User: The target is small ribosomal subunit protein uS9.

Target sequence: MVEKNTYFIGVGRRKTAVATVKLTSGNGVIVIDGKPIEERFTRVQERNVILNPMMVTDTMGKYNAVIKVLGGGVAGQSGAIAHGIARALEKSDDKLRATLKSNGLLTRDDRTKERKKPGLKRARKAPQYTKR

Starting nanobody, numbered sequentially along the chain: EVQLVESGGGLVQPGGSLRLSCAASGSIFSIIMKAWYRQAPGKGRELVAGISSDGRTYYADSVKGRFTISRDNAKNTLYLQMNSLRPEDTAVYYCAFYGWDRGGVRILRYWGQGTLVTVSS

The two are predicted to dock like this:
Amino acid sequence: MVEKNTYFIGVGRRKTAVATVKLTSGNGVIVIDGKPIEERFTRVQERNVILNPMMVTDTMGKYNAVIKVLGGGVAGQSGAIAHGIARALEKSDDKLRATLKSNGLLTRDDRTKERKKPGLKRARKAPQYTKR
Amino acid sequence: EVQLVESGGGLVQPGGSLRLSCAASGSIFSIIMKAWYRQAPGKGRELVAGISSDGRTYYADSVKGRFTISRDNAKNTLYLQMNSLRPEDTAVYYCAFYGWDRGGVRILRYWGQGTLVTVSS
């Protein structure tokens, strides 16, 4: 049962990009930063990255999505949006988690998104070393 | 207007193969994805395989390694090669095309009429 005002929020990240995705039950309307997706992401590859979580979970056309994205370049932004959609979908239906996870759309390891330090040559403490 | 017509269904023994085709007619100008669905008796329609407009593919876990989705853009045709068929694959198979509306805002879906696949001794 879907309530009229029910929505799911997912925050996605890739590189320096951060996307906030609000999903509501609907009929396939997708708006990013106030623009239609084809205006905001002009390359088909970017749009396919964004839609991939809905493709693999068979939820294309079942939600309206309002999305804001900040930071990064176009590739980072499209990845962040995809990550945010996947996290919102997981909240909407826990049964989708396995499919999203097996397609690599839910990630907890984002070493490339944080303050990445040079490797072990700098005195950064790694769990595997007994000295810096 | 877009029309989708499936063909290639039939009766096949377990372990056999079939190749489904979906011929599209009409103007399709903003394709997102093409897909095969199936509906077994008494069950809901489920996504079996998909291919995005840039060629990325998706398969349901139950058919991975046995089914292959492909397309011929020049013939405007979608295919599903089904190998190692099992009785559990018995269903009506539907093709579906997804595209954008004129504003590029809403996802639209077009269905075929279906083709019956029966896997039985």

Model: All structures and binding changes here are computational predictions, not measurements.

User: Call the best design so far the template. Would swapping it for the I32S+W100Y variant improve binding?

Model: No, the prediction is a large setback. In the binder's CDR1, Ile32 rests against target Leu51 and Met60, whereas serine only grazes Asn48 and Leu51. In CDR3, replacing Trp100 with tyrosine keeps target Ile37 and Glu38 but trades Ile30 and Leu51 for Arg47. Hydrogen bonds to target Asp58 and Asn48 are also lost elsewhere. Reduced hydrophobic cover may be the cost, but the two substitutions can't be separated.

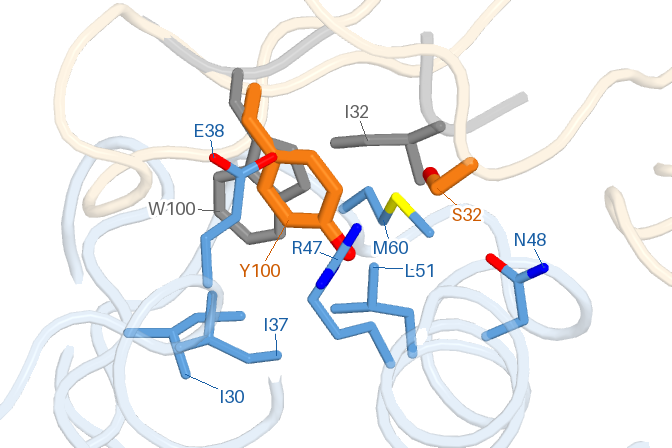
I32S+W100Y near target Ile37, Glu38, Leu51 and Met60, with old side chains gray, new ones orange and target residues blue. In every panel, a dashed line is a polar contact in that particular model; the description keeps to bonds found in a majority of the models.

User: Is I32W+S53F predicted to be the better binder?

Model: No, predicted far worse. In the template, Ile32 meets target Leu51 and Met60, and Ser53 hydrogen-bonds to target Asn48. The variant can't be placed reliably on the target. Two large aromatics might crowd the interface, and phenylalanine has no hydroxyl for hydrogen bonding.

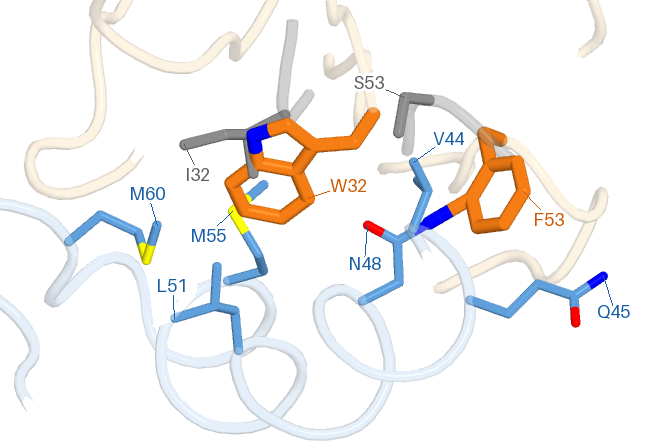
I32W+S53F with target Asn48, Leu51, Met55 and Met60.

User: What is your verdict on R106I: a help, a hindrance or neither?

Model: A major hindrance, as modelled. The binder's Arg106, in CDR3, lies against target Asn27 and Val29, and with isoleucine no dependable binding arrangement emerges. This partly polar target loop may suit a long, flexible side chain better than a branched hydrophobic one.

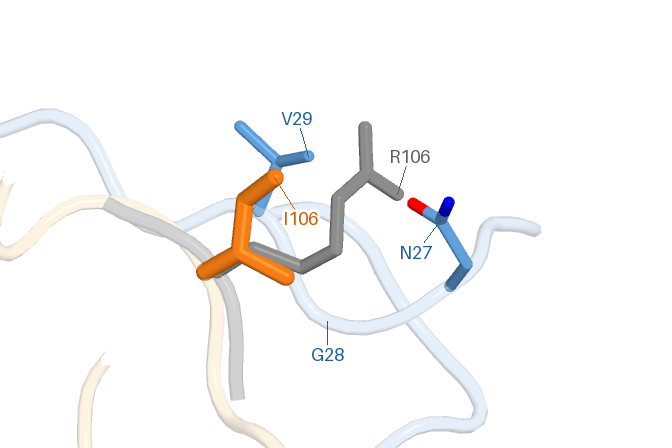
R106I beside target Asn27, Gly28 and Val29.

User: Say whether D54E+G103N raises binding.

Model: It doesn't; predicted binding is about flat, so the template stays. Asp54 in CDR2 touches and hydrogen-bonds to target Asn48. The longer glutamate loses that bond but keeps the contact, reaches target Val44 and Gln45, and bonds to the Gln45 backbone. Binder position 103 only brushes target Pro36 either way, while its neighbor Gly104 gains a backbone bond with target Ile37. The gains and losses may cancel.

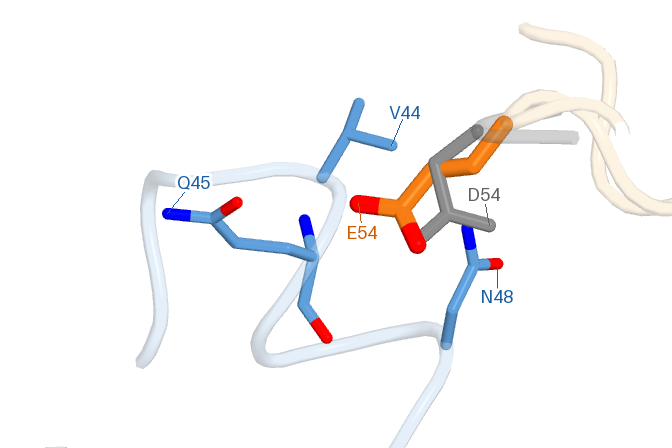
D54E with target Val44, Gln45 and Asn48.

User: Is D54Y+R106Q better, worse or the same as the template?

Model: Worse, by prediction. Binder Tyr54 touches target Gln45 and Asn48, moving the hydrogen bond from Asn48 to Gln45. Binder Gln106 keeps arginine's contacts with target Asn27 and Val29 and adds a bond to the Asn27 backbone. With further gains elsewhere, the contacts don't explain the decline.

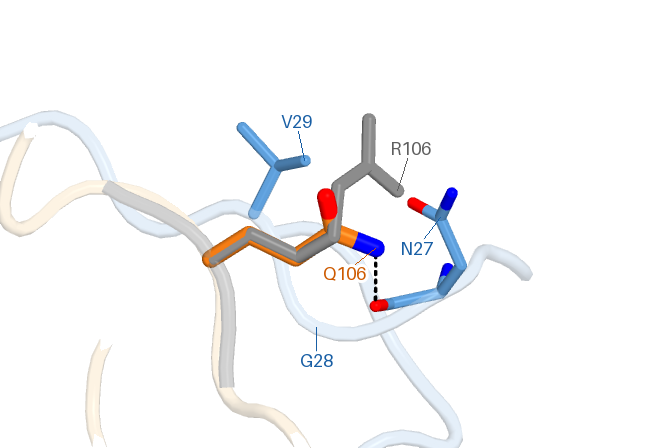
R106Q next to target Asn27, Gly28 and Val29.

User: With I107M, would the binder hold the target more firmly?

Model: No, it is expected to hold far less firmly. Ile107 in CDR3 pairs its backbone with target Gly28 and nestles against Met60. The methionine variant yields no trustworthy complex. Both side chains are hydrophobic, so isoleucine's branched shape may be what matters, perhaps by steadying the backbone pairing.

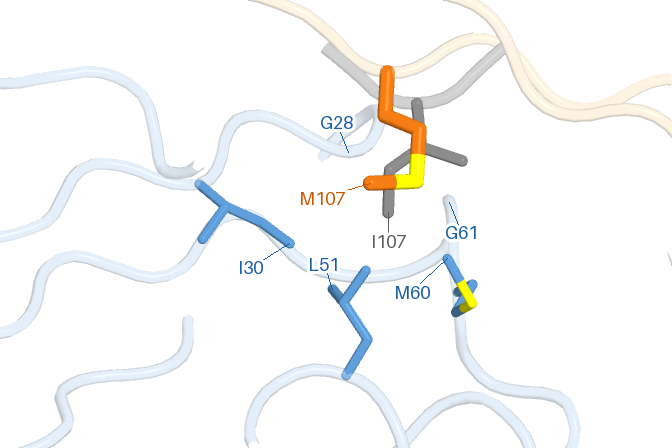
I107M among target Gly28, Ile30, Leu51 and Met60.

User: Would replacing the template with Y98D+W100F be an improvement?

Model: No, a predicted setback. In CDR3, Asp98 still touches target Met60, as tyrosine does, but puts a charge against that nonpolar side chain. Binder Phe100 keeps target Ile37, Glu38 and Leu51 and loses Ile30, while binder Ile107 picks up Ile30 and Leu51. This trial alone can't apportion the blame.

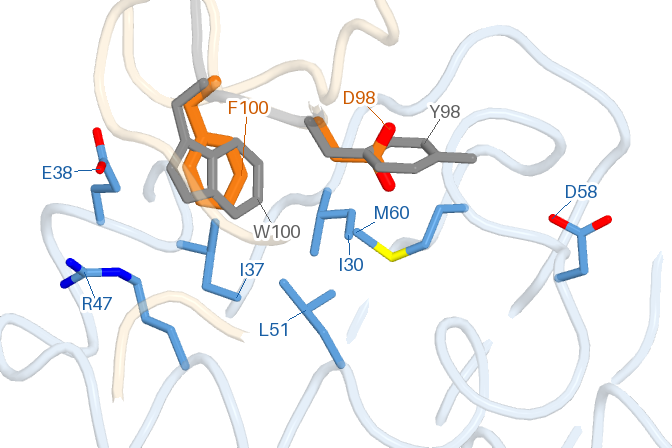
Y98D+W100F with target Ile30, Ile37, Glu38, Leu51 and Met60.

User: Is the D54H variant predicted to bind better?

Model: No, predicted worse. The binder's Asp54 both touches and hydrogen-bonds to target Asn48, while histidine contacts only Gln45 on the same helix. Losing Asn48 or losing the negative charge could account for it; glutamate, tolerated in its earlier pairing, retains the contact and the charge.

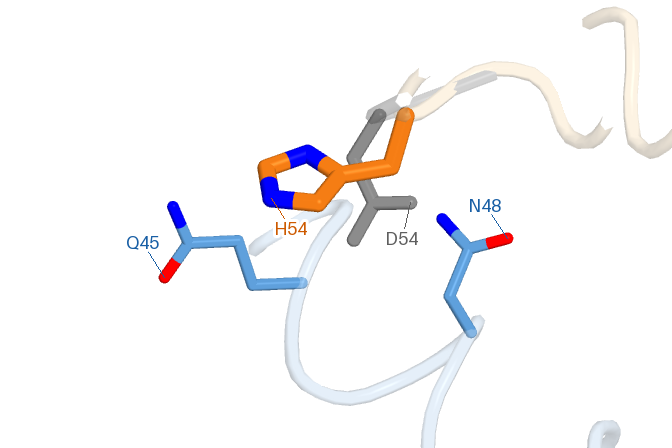
D54H beside target Gln45 and Asn48.

User: Is G104Y+I107F a help, a hindrance or neither?

Model: A large hindrance in the prediction. The template's Gly104 skims target Pro36, Ile37 and Glu38, and its Ile107 engages target Gly28 and Met60. With both replaced, the binding position is too uncertain to read contacts from. CDR3 may lack room for the rings or need glycine's flexibility.

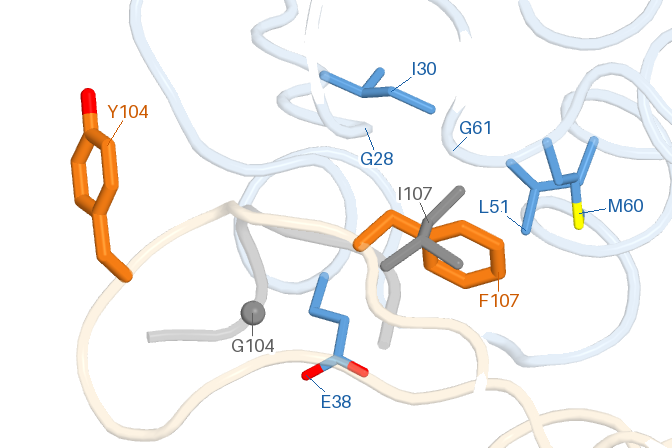
G104Y+I107F with target Gly28, Ile30, Glu38 and Met60.

User: Say whether S52N+Y58N strengthens binding.

Model: It does, as computed, and this variant becomes the template. In CDR2, the binder's Asn52 sits against target Met55, just as serine does. Binder Tyr58 leans on target Val56, but Asn58 has no consistent partner. These contacts don't explain the gain, and neither substitution can take sole credit.

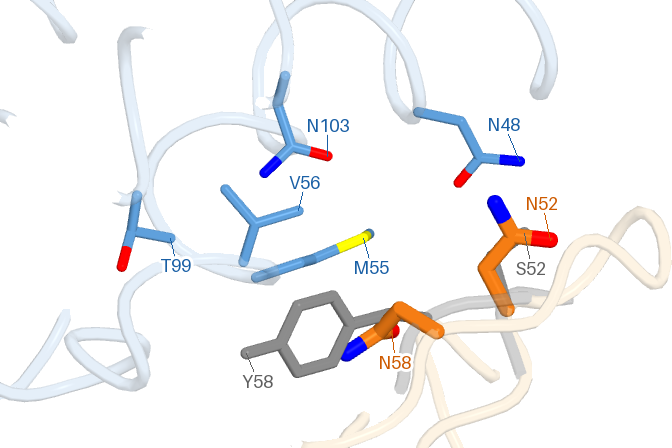
S52N+Y58N near target Asn48, Met55 and Val56.

User: Is V105F better, worse or the same as this new template?

Model: It is predicted to be worse. Position 105 in CDR3 keeps its backbone bond with target Ile30 and its contact with Pro36, and the ring also reaches target Val31 and Lys35. However, binder Ile32 loses target Leu51. The extra bulk may shift the binder enough to loosen packing elsewhere.

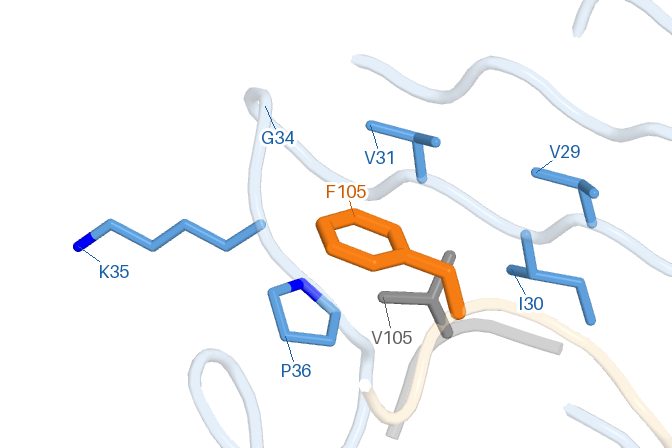
V105F with target Ile30, Val31, Lys35 and Pro36.

User: Would M33I give a firmer hold on the target?

Model: No, the modelled hold is much weaker. Met33 in CDR1 contacts target Met55, and isoleucine touches both Met55 and Met60. Binder Leu47 gains target Val56, and Trp100 gains a bond to target Glu38. Yet binder Ile32 loses Met60 and binder Asn52 loses Met55, suggesting that branching here disturbs the fit around the target's two methionines.

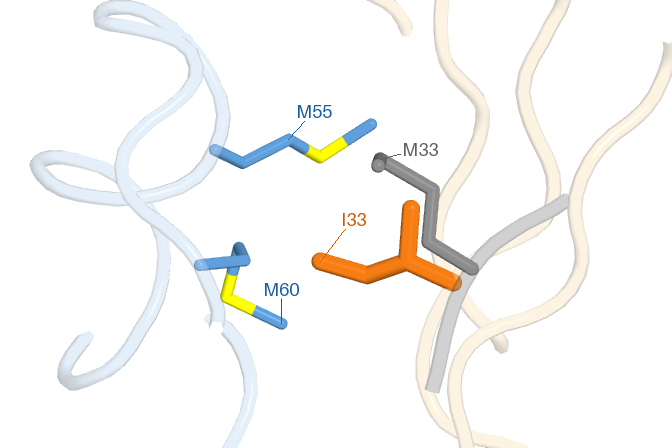
M33I beside target Met55 and Met60.

User: Would switching to N52Y improve on the template?

Model: No, it is computed to be a setback. The binder's Tyr52 keeps target Met55, adds Asn48 and hydrogen-bonds to the target's own Asn52. In the framework, Tyr37 moves its hydrogen bond from target Asp58 to the Met55 backbone, and binder Arg45 forms a salt bridge with Asp58. Meanwhile binder Ile32 loses both target Leu51 and Met60, which may outweigh the new polar contacts.

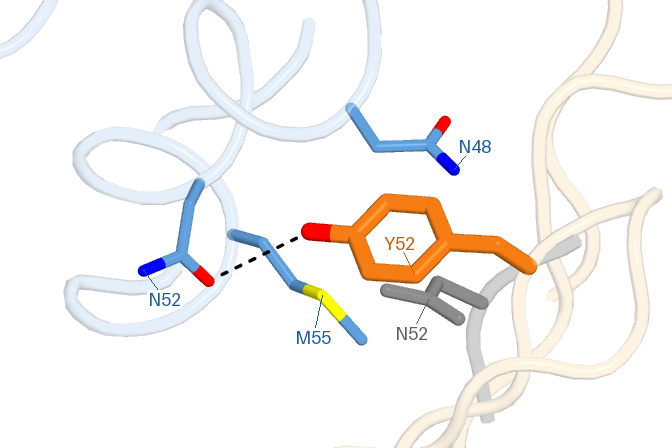
Binder substitution N52Y with target Asn48, Asn52 and Met55.

User: Is D54L+I107L predicted to be the stronger binder?

Model: No, predicted far weaker. Binder Leu54 touches target Gln45 and Asn48 but can't make aspartate's hydrogen bond to Asn48. Binder Leu107 preserves the contacts with target Gly28 and Met60, though binder Ile32 loses Met60 and Arg106 loses a hydrogen bond to target Asn27. A nonpolar residue among amides, altered branching in CDR3, or both could be responsible.

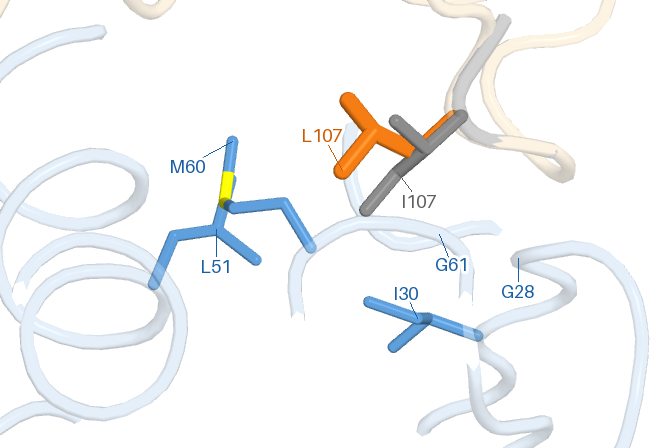
I107L among target Gly28, Ile30, Leu51 and Met60.

User: What is the verdict on W100F alone: help, hindrance or neither?

Model: A large predicted help, and it joins the template. Binder Phe100 keeps tryptophan's contacts with target Ile37, Glu38 and Leu51 while giving up Ile30, and binder Arg106 loses its bond to target Asn27. Those losses don't explain the gain, though the smaller ring may seat more comfortably. The result points to Y98D as the liability in the earlier pairing, albeit on a different template.

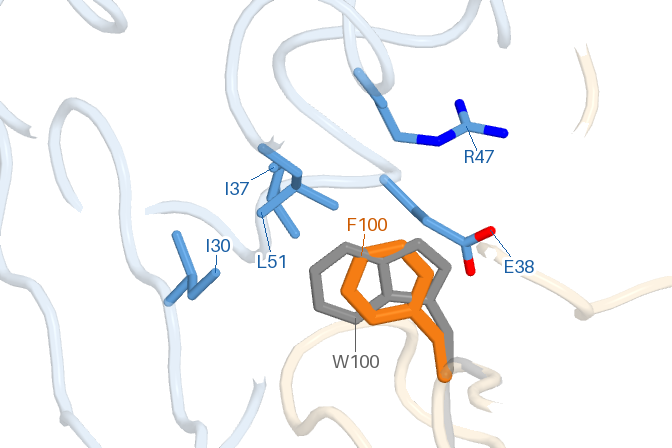
W100F with target Ile30, Ile37, Glu38 and Leu51.

User: Say whether T57V+G104K raises binding.

Model: It doesn't; it sharply lowers predicted binding. Thr57 in CDR2 only grazes target Met55, and valine makes no lasting contact. In this template, Gly104 forms backbone hydrogen bonds with target Ile37 and Glu38, whereas lysine merely rests against Glu38. Binder Arg106 also loses target Gly28. The broken backbone bonds are a plausible cause, but G104K isn't tested alone.

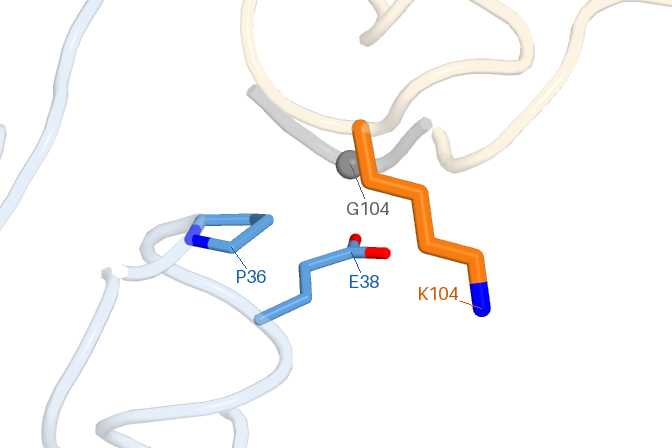
G104K near target Pro36 and Glu38.

User: Does N52S+G103S come out better, worse or the same?

Model: Far worse, according to the prediction. Returning binder position 52 to serine keeps target Asn48 but loses Met55, while binder Ser103, like glycine, hardly reaches target Pro36. Framework Tyr37 and Leu47 trade interactions with target Asp58 for Met55 and Val56, and Phe100 adds target Arg47. The binder seems to shift, and either substitution could be the cause.

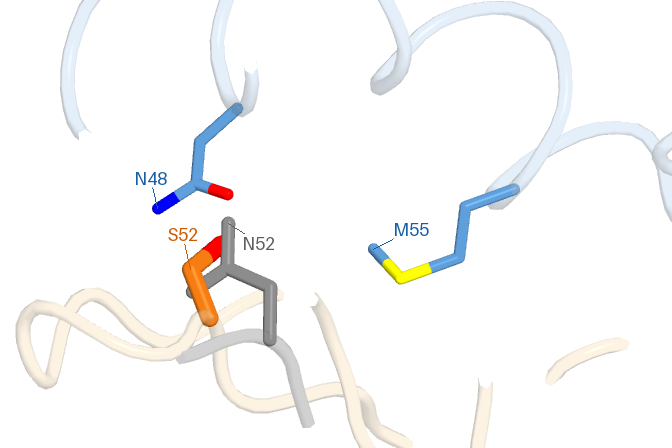
N52S beside target Asn48 and Met55.

User: Which design is best overall, and what does this target want from a binder?

Model: The best carries S52N+Y58N+W100F. It is predicted to bind far better than the start, with a confidently modelled interface.

Final sequence: EVQLVESGGGLVQPGGSLRLSCAASGSIFSIIMKAWYRQAPGKGRELVAGINSDGRTNYADSVKGRFTISRDNAKNTLYLQMNSLRPEDTAVYYCAFYGFDRGGVRILRYWGQGTLVTVSS

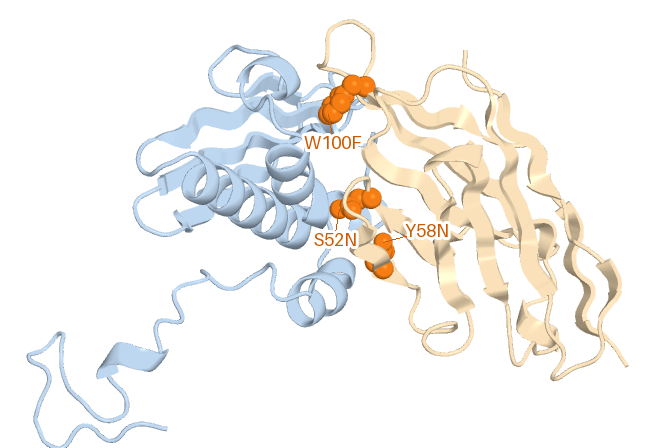
The whole final complex, with the target pale blue, the binder pale orange and the side chains of S52N+Y58N+W100F as orange spheres.

The predictions favor closely fitted hydrophobic side chains over target Ile37, Leu51, Met55 and Met60, supplied by the binder's Ile32, Met33, Tyr98, Phe100 and Ile107. Shape appears to count: phenylalanine beats tryptophan at 100, and methionine and isoleucine aren't interchangeable at 33 or 107.

They also favor a CDR3 that bonds backbone to backbone, with Gly104 meeting target Ile37 and Glu38, Val105 meeting target Ile30, and Ile107 meeting target Gly28, while the long Arg106 lies alongside. Compact polar residues suit CDR2, where Asn52, Ser53 and Asp54 gather around target Asn48, and Asn58 now touches target Met55 and Val56. Framework Tyr37 adds a hydrogen bond to target Asp58.

The predictions disfavor aromatic bulk at binder positions 52 and 105, histidine at 54 and isoleucine at 106. Less certainly, since the evidence comes from paired substitutions, they disfavor replacing Ile32 or Gly104 or putting aspartate at 98. Added contacts don't appear to pay when they pull the binder's Ile32 away from target Leu51 or Met60.